# Nanobody design against an Acidobacteriota DUF4258 protein

A valine in a loop of the target sat amid framework and CDR3 side chains of the starting nanobody. The target was a DUF4258 domain-containing protein from unclassified Acidobacteriota, possibly just one domain of it. All structures and changes in binding described here were predicted, and none was measured.

Target sequence: MPLNPTLPEWWNWELSFTAHAELRMEQRGVTEVDVRAMLERATRYEPSVVEGRFMIHAAHQQLPWIVIVEPDVDARLLVVVTPYEVSQ

Starting nanobody (VHH, 117 residues): QVQLVESGGGLVQAGDSLRLSCAASGRFFSTYALGWFRQAPGKERERVASITGSDESTDYADSVKGRFTISRDNAKRTLYLQMNTLKPEDTAVYYCAAEGDDYVDYWGQGTQVTVSS

Predicted starting complex, target first:
Amino acid sequence: MPLNPTLPEWWNWELSFTAHAELRMEQRGVTEVDVRAMLERATRYEPSVVEGRFMIHAAHQQLPWIVIVEPDVDARLLVVVTPYEVSQ
Amino acid sequence: QVQLVESGGGLVQAGDSLRLSCAASGRFFSTYALGWFRQAPGKERERVASITGSDESTDYADSVKGRFTISRDNAKRTLYLQMNTLKPEDTAVYYCAAEGDDYVDYWGQGTQVTVSS
Repeated sequence: MPLNPTLPEWWNWELSFTAHAELRMEQRGVTEVDVRAMLERATRYEPSVVEGRFMIHAAHQQLPWIVIVEPDVDARLLVVVTPYEVSQ
Repeated sequence: QVQLVESGGGLVQAGDSLRLSCAASGRFFSTYALGWFRQAPGKERERVASITGSDESTDYADSVKGRFTISRDNAKRTLYLQMNTLKPEDTAVYYCAAEGDDYVDYWGQGTQVTVSS
């Protein structure tokens, strides 16, 4: 039984980072450790524009960030698509 | 960067129609995935309709199938939502959204639609 029934099944799946995501992370100055920390602390998500993807509302260095993720049900992995700082 | 501005919201009676528009900036509008979302008071924001950039495939929430139609005009960089047979349950703030070529989701400011009985 889930401890928090408002969170999805994939919330705690292992993360997967593609080469594309790693390039974007490097460009935006965040590491894999930073993204893991952002996701570990996050409590809110909503659907992304693309079906199957979600916006995770996070924080990094006390600034608002979004991590776009795509659950891969077959692999039971949470694929990190991109992290970005909210500019407004 | 993609900027989105919604218009066309308002107060209407149940059974009426309303057309929402979303003006988009951005060089490659025709390739963006686009969608309309709505958020009623006290509820989570939900996807209402979406349209792909590549083959313009559409998808609709069950609650609006047959009543709402999403369409895009790439020459005008505009997304539309035609809402027919409106019900009080359709009352919400409606948001235009796009996924740009940077995989970032962009959102408009929202436009209020209120349907009275």

Numbering is sequential along each chain, with no antibody scheme. The valine was the target's Val49, in the loop from Ser48 to Glu51. Binder Phe37 packed on it, while binder Arg45 formed a salt bridge with the target's Glu46. CDR3 reached across to the target's His20, on a helix, and to strands carrying Met55, Val81, Thr82 and Tyr84. Each mutant was made from and compared with the best design so far, called the parent.

## 1. G35A/A98E

Binder Gly35 in CDR1 and Ala98 in CDR3 both grazed the target's Val49. Swapping in G35A/A98E left the binder much weaker in the prediction, and both edits were dropped. No reliable pose emerged. Added bulk or a charge beside the hydrophobic valine may have been responsible, but the edits were not separated.

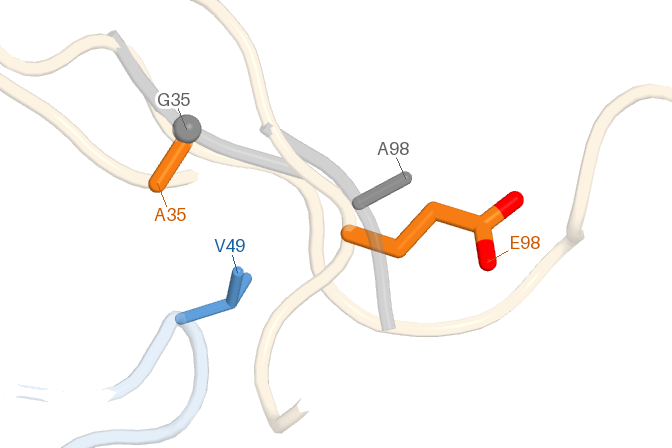
A98E and G35A near target Val49, laid onto the parent's pose, with old side chains gray, new ones orange and target residues blue. In every panel, a dashed line is a polar contact in that particular model; the text goes by what most predictions agree on, which may be fewer bonds.

## 2. V104F

Binder Val104 in CDR3 packed on the target's Tyr84. It seemed that V104F was highly unfavorable to predicted binding, so valine stayed. The mutant could not be placed with confidence. A rigid aromatic ring was perhaps too large for the space beside the tyrosine.

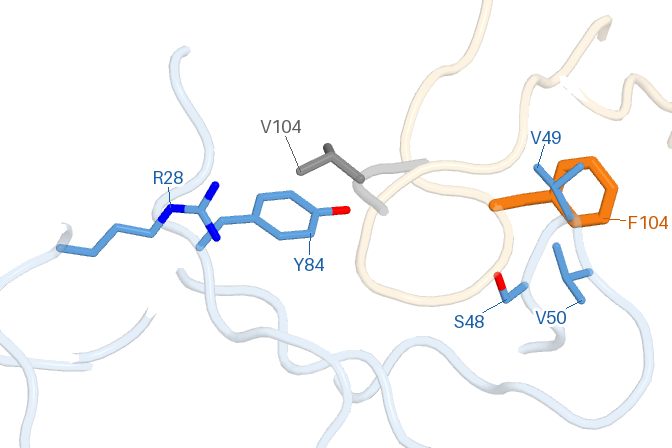
V104F laid onto the parent's pose, with target Arg28, Val49 and Tyr84.

## 3. D105T

Binder Asp105 in CDR3 hydrogen-bonded to the target's Ser48 and the backbone of Val49, and packed on both residues and Met55. D105T yielded a binder predicted to be tighter, which became the parent.

Thr105 kept only the packing on Met55 but added a backbone hydrogen bond to the target's Tyr84. Binder Glu99 picked up a hydrogen bond to Ser48, while binder Arg47 stopped packing on the target's Glu51. A neutral residue probably suited these partly hydrophobic surroundings better than a carboxylate, which is costly to strip of water.

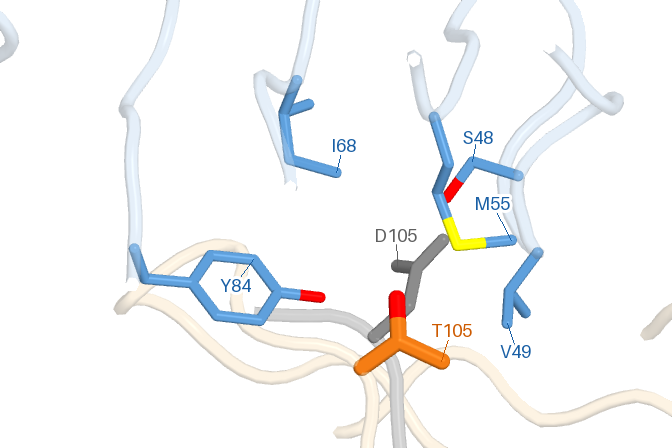
D105T with target Ser48, Val49, Met55 and Tyr84.

## 4. L34R/D59R

Binder Leu34 in CDR1 brushed the target's Val49, and Asp59 in CDR2 lay near the like-charged Glu51 of the target. According to the structural model, L34R/D59R left binding about the same, and the parent was retained. Arg34 remained marginal to the interface, while Arg59 formed a salt bridge with Glu51. That bridge may have been worth little in competition with water, or the other edit may have offset it.

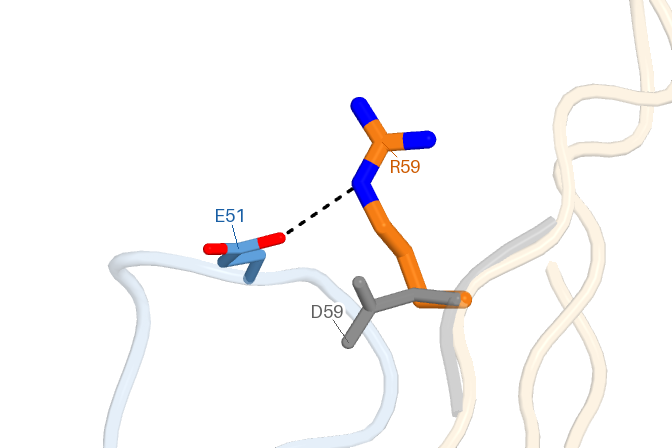
D59R with target Glu51.

## 5. V104L

This edit put leucine where binder Val104 rested on the target's Tyr84. The model output for V104L was impaired binding, and it was not kept. Leu104 still packed on Tyr84, but neighboring Thr105 lost its backbone hydrogen bond to that residue and its contact with the target's Met55. Leucine branches farther from the backbone than valine, and accommodating it may have shifted this stretch of CDR3.

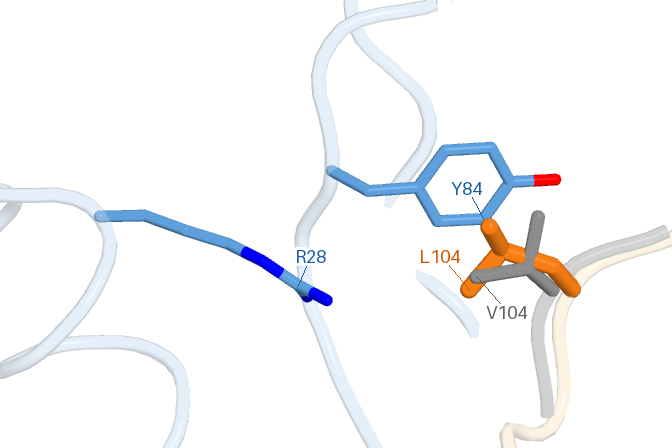
V104L with target Arg28 and Tyr84.

## 6. Y103T/V104P

In the parent, CDR3 residue Tyr103 lay against the target's His20, Arg53 and Val81, and Val104 against Tyr84. With Y103T/V104P swapped in, the design was expected to bind much like the parent, which stayed in place.

Thr103 only skimmed the target's Ile68 and Thr82, while Pro104 kept the Tyr84 contact. Binder Thr105 lost the target's Met55, but Phe37 gained it, and binder Glu99 gained packing on the target's Val50 and a hydrogen bond to the Val49 backbone. These gains may have compensated for the missing ring.

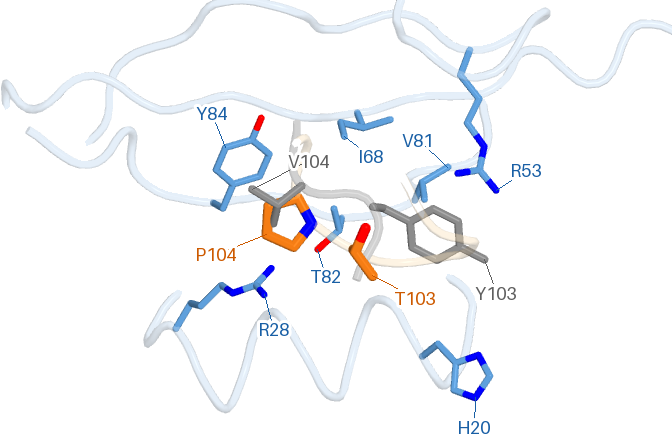
Y103T and V104P with target His20, Arg53, Ile68, Val81, Thr82 and Tyr84.

## 7. D59T/V104I

Binder Asp59 still faced the target's acidic Glu51, and Val104 its Tyr84. It seemed that D59T/V104I favored binding in the model, and both edits were carried forward. Thr59 hardly contacted Glu51, but the like-charge pairing was gone. Ile104 packed on Tyr84, adding a carbon while keeping valine's branch next to the backbone. Either change could have helped, and this mutant did not distinguish them.

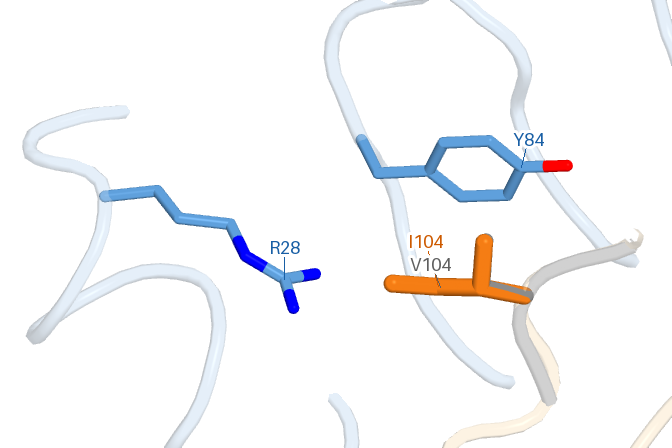
V104I with target Arg28 and Tyr84.

## 8. E99M/T105Q

Binder Glu99 in CDR3 formed a salt bridge with the target's Arg53, hydrogen-bonded to Ser48 and packed on Val49. Binder Thr105 touched Met55 and made the backbone hydrogen bond to Tyr84. Applied to this parent, E99M/T105Q gave tighter computed binding, and the mutant took its place.

Met99 traded the polar contacts for packing on the target's Val50 and Ile68. Gln105 packed on Ser48, Val49 and Met55 and hydrogen-bonded to the Val49 backbone, while keeping the bond to Tyr84. Binder Phe37, Ala97 and Tyr103 gained packing on the target's Pro47, Val49 and Thr82, respectively, although binder Arg47 lost a salt bridge with Glu51. Closer packing plausibly outweighed the lost charge pairs, but neither edit could be credited alone.

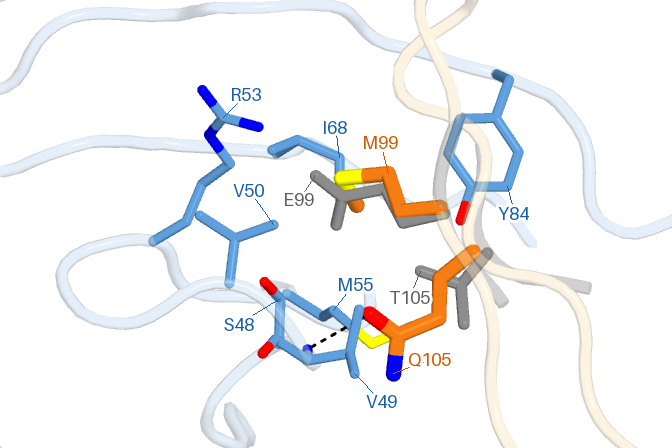
T105Q and E99M with target Ser48, Val49, Val50, Arg53, Met55, Ile68 and Tyr84.

## 9. I104V

Binder Ile104, packed on the target's Tyr84, was returned to the starting valine. According to the structural model, I104V sharply decreased binding, so isoleucine remained. There was no trustworthy pose. This isolated isoleucine's value in the current parent, where its extra carbon may have completed the fit. The contacts did not explain so large an effect, since valine had served in earlier designs.

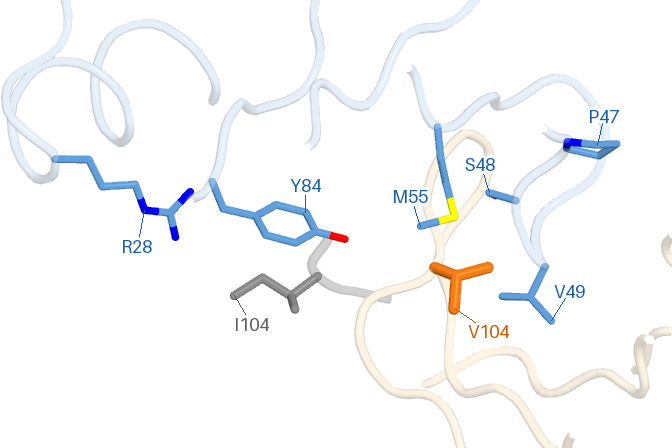
I104V laid onto the parent's pose, with target Arg28, Met55 and Tyr84.

## 10. D101H/D102P

Binder Asp101 and Asp102 in CDR3 both lightly touched the target's His20, and Asp102 also reached Thr82. The model output for D101H/D102P was severely impaired binding, and the pair was discarded. No dependable complex was obtained. Proline may have distorted the loop, or the lost negative charges may have mattered near the target's His20 and Arg53.

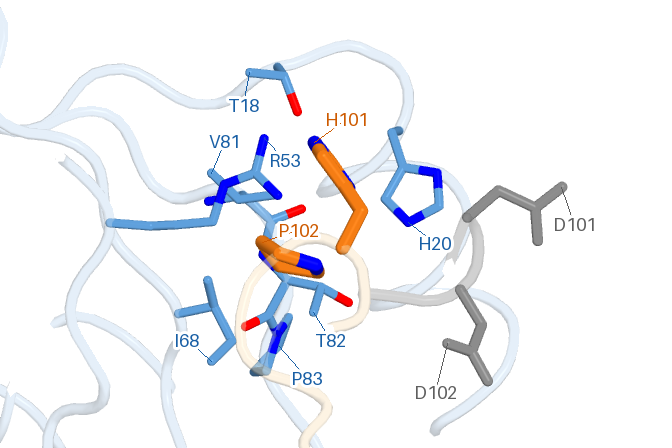
D101H and D102P laid onto the parent's pose, with target His20, Arg53 and Thr82.

## 11. S50Y

Binder Ser50 in CDR2 made slight contact with the target's Val49. Swapping in S50Y produced a weaker predicted binder, and serine was kept. Tyr50 packed on the target's Val49 and Val50, so the added contact did not explain the decline. The ring may have crowded the loop.

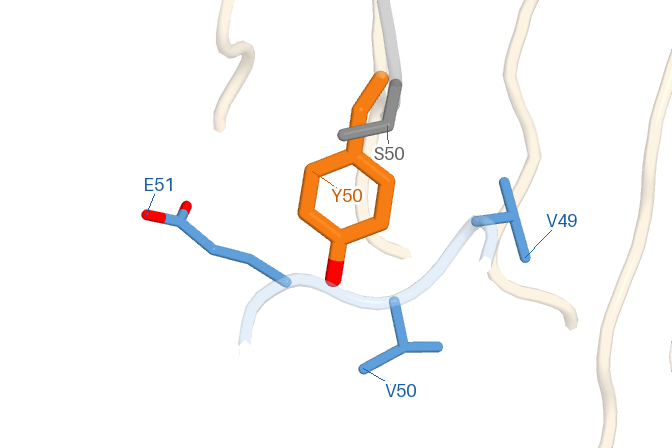
S50Y with target Val49, Val50 and Glu51.

## 12. A97V/Y103R

Binder Ala97 in CDR3 packed on the target's Val49, and Tyr103 on His20, Arg53, Val81 and Thr82. It seemed that A97V/Y103R was strongly unfavorable to modelled binding, and neither edit was adopted. Val97 still packed on Val49. Arg103 retained the contacts with His20, Val81 and Thr82 but brought a positive charge close to the target's Arg53. Repulsion was a plausible cause, though the larger residue at 97 could also have contributed.

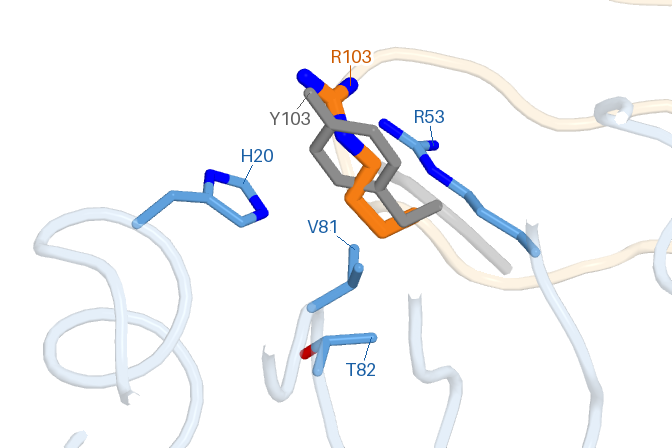
Y103R with target His20, Arg53, Val81 and Thr82.

## 13. Q105D

Binder Gln105, which linked the target's Ser48, Val49, Met55 and Tyr84, was returned to the starting aspartate. Q105D yielded a far looser binder in the prediction, so glutamine stayed.

Asp105 made its original contacts, including the hydrogen bond to Ser48, but lacked the backbone bond to Tyr84. Binder Phe37, Ala97 and Tyr103 also lost their packing on the target's Pro47, Val49 and Arg53, respectively. Threonine and glutamine had now each outperformed aspartate, suggesting that this position favored a neutral residue that allowed the Tyr84 bond.

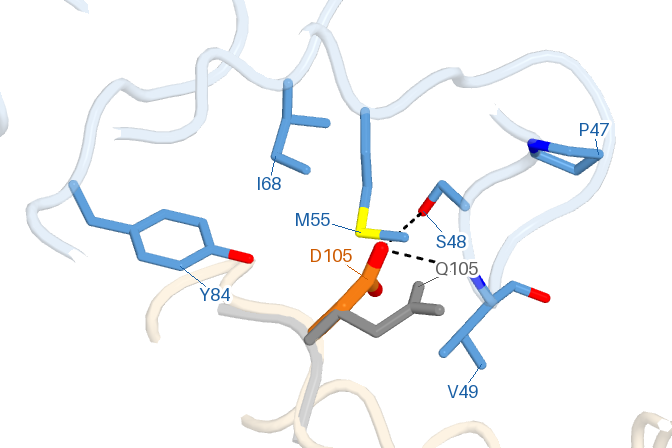
Q105D with target Pro47, Ser48, Val49, Met55 and Tyr84.

## 14. Y103K

Lysine alone replaced binder Tyr103, whose ring lay on the target's His20, Arg53, Val81 and Thr82. According to the structural model, Y103K greatly decreased binding, and the parent was unchanged. The pose was too uncertain to read. Since neutral threonine had been tolerated alongside Pro104 in an earlier parent, positive charge near Arg53 was a likelier common explanation for the lysine and arginine results than loss of the ring alone.

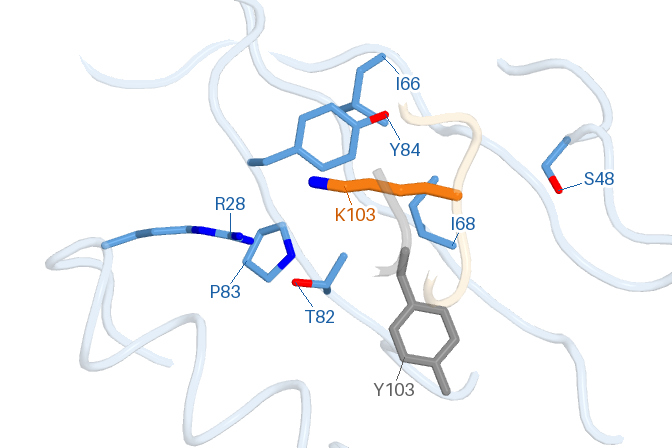
Y103K laid onto the parent's pose, with target Ile68, Thr82 and Tyr84.

## 15. A97T/M99R

Binder Ala97 rested on the target's Val49, and Met99 on Val50 and Ile68. The model output for A97T/M99R was heavily impaired binding, so both edits were set aside. No convincing pose was found. Arginine would have put a positive charge on a hydrophobic patch near the target's Arg53, and threonine may have crowded Val49. Their effects could not be separated.

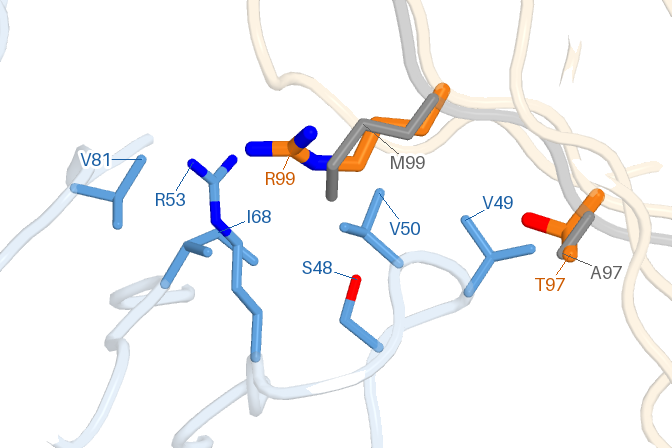
M99R and A97T with target Val49, Val50, Arg53 and Ile68.

## 16. L34A

Binder Leu34 had only glancing contact with the target's Val49. With L34A swapped in, the binder was predicted to be much weaker, and leucine was retained. Ala34 still grazed Val49, but binder Ala97 lost its packing there and Tyr103 lost the target's Arg53. The effect was probably indirect: a long side chain at 34, which the earlier arginine also supplied, may have supported CDR3.

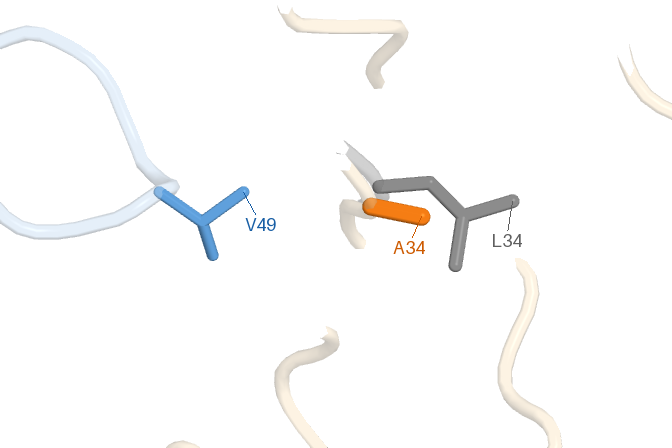
L34A with target Val49.

## 17. S50F

Phenylalanine replaced binder Ser50, at the edge of the target's Val49. It seemed that S50F was very unfavorable to predicted binding, and it was not carried forward. The mutant had no credible pose. Together with the tyrosine result, this suggested too little room for a ring, though the contacts did not show why phenylalanine fared worse.

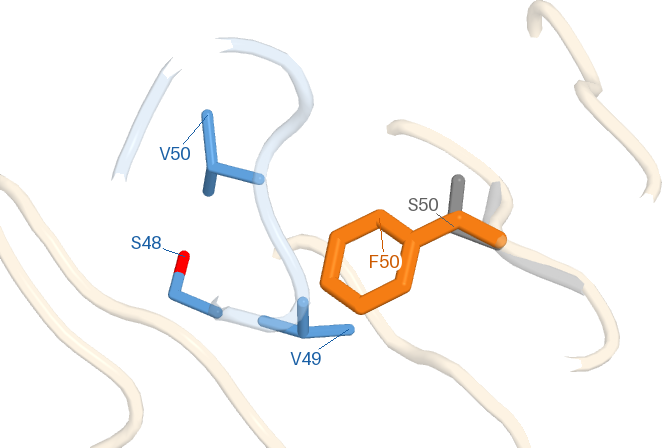
S50F laid onto the parent's pose, with target Ser48, Val49 and Val50.

## The best design and what the target favored

The best design was mutant 8, which differed from the start by D59T/E99M/V104I/D105Q. It had a confidently modelled interface and was predicted to bind far better than the starting nanobody.

Final sequence: QVQLVESGGGLVQAGDSLRLSCAASGRFFSTYALGWFRQAPGKERERVASITGSDESTTYADSVKGRFTISRDNAKRTLYLQMNTLKPEDTAVYYCAAMGDDYIQYWGQGTQVTVSS

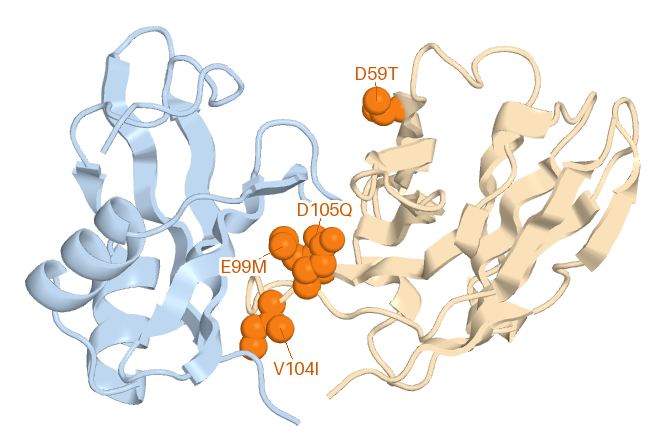
The final complex, with the target pale blue, the binder pale orange and side chains that differ from the start as orange spheres.

The predictions favored close packing around the target's Val49 loop, supplied by binder Phe37, Arg47, Ala97 and Gln105. Unedited framework residues Arg45 and Trp107 held the target's Glu46 and Met55. In CDR3, the clearest preferences were isoleucine at 104, against the target's Tyr84, and a neutral polar residue at 105, with a backbone hydrogen bond to that tyrosine. Tyr103 covered the target's His20, Arg53, Val81 and Thr82. Hydrophobic Met99, on the target's Val50 and Ile68, and neutral Thr59, near its Glu51, were favored only as members of pairs.

The predictions argued against aspartate at binder position 105, leucine or phenylalanine at 104, aromatic rings at 50, shortening Leu34 to alanine, and positive charge at 103 near the target's Arg53. Paired edits gave less certain warnings against enlarging positions 35, 97 or 98, placing arginine at 99, or replacing the aspartates at 101 and 102. Overall, the models favored well-fitted neutral side chains over added bulk or salt bridges.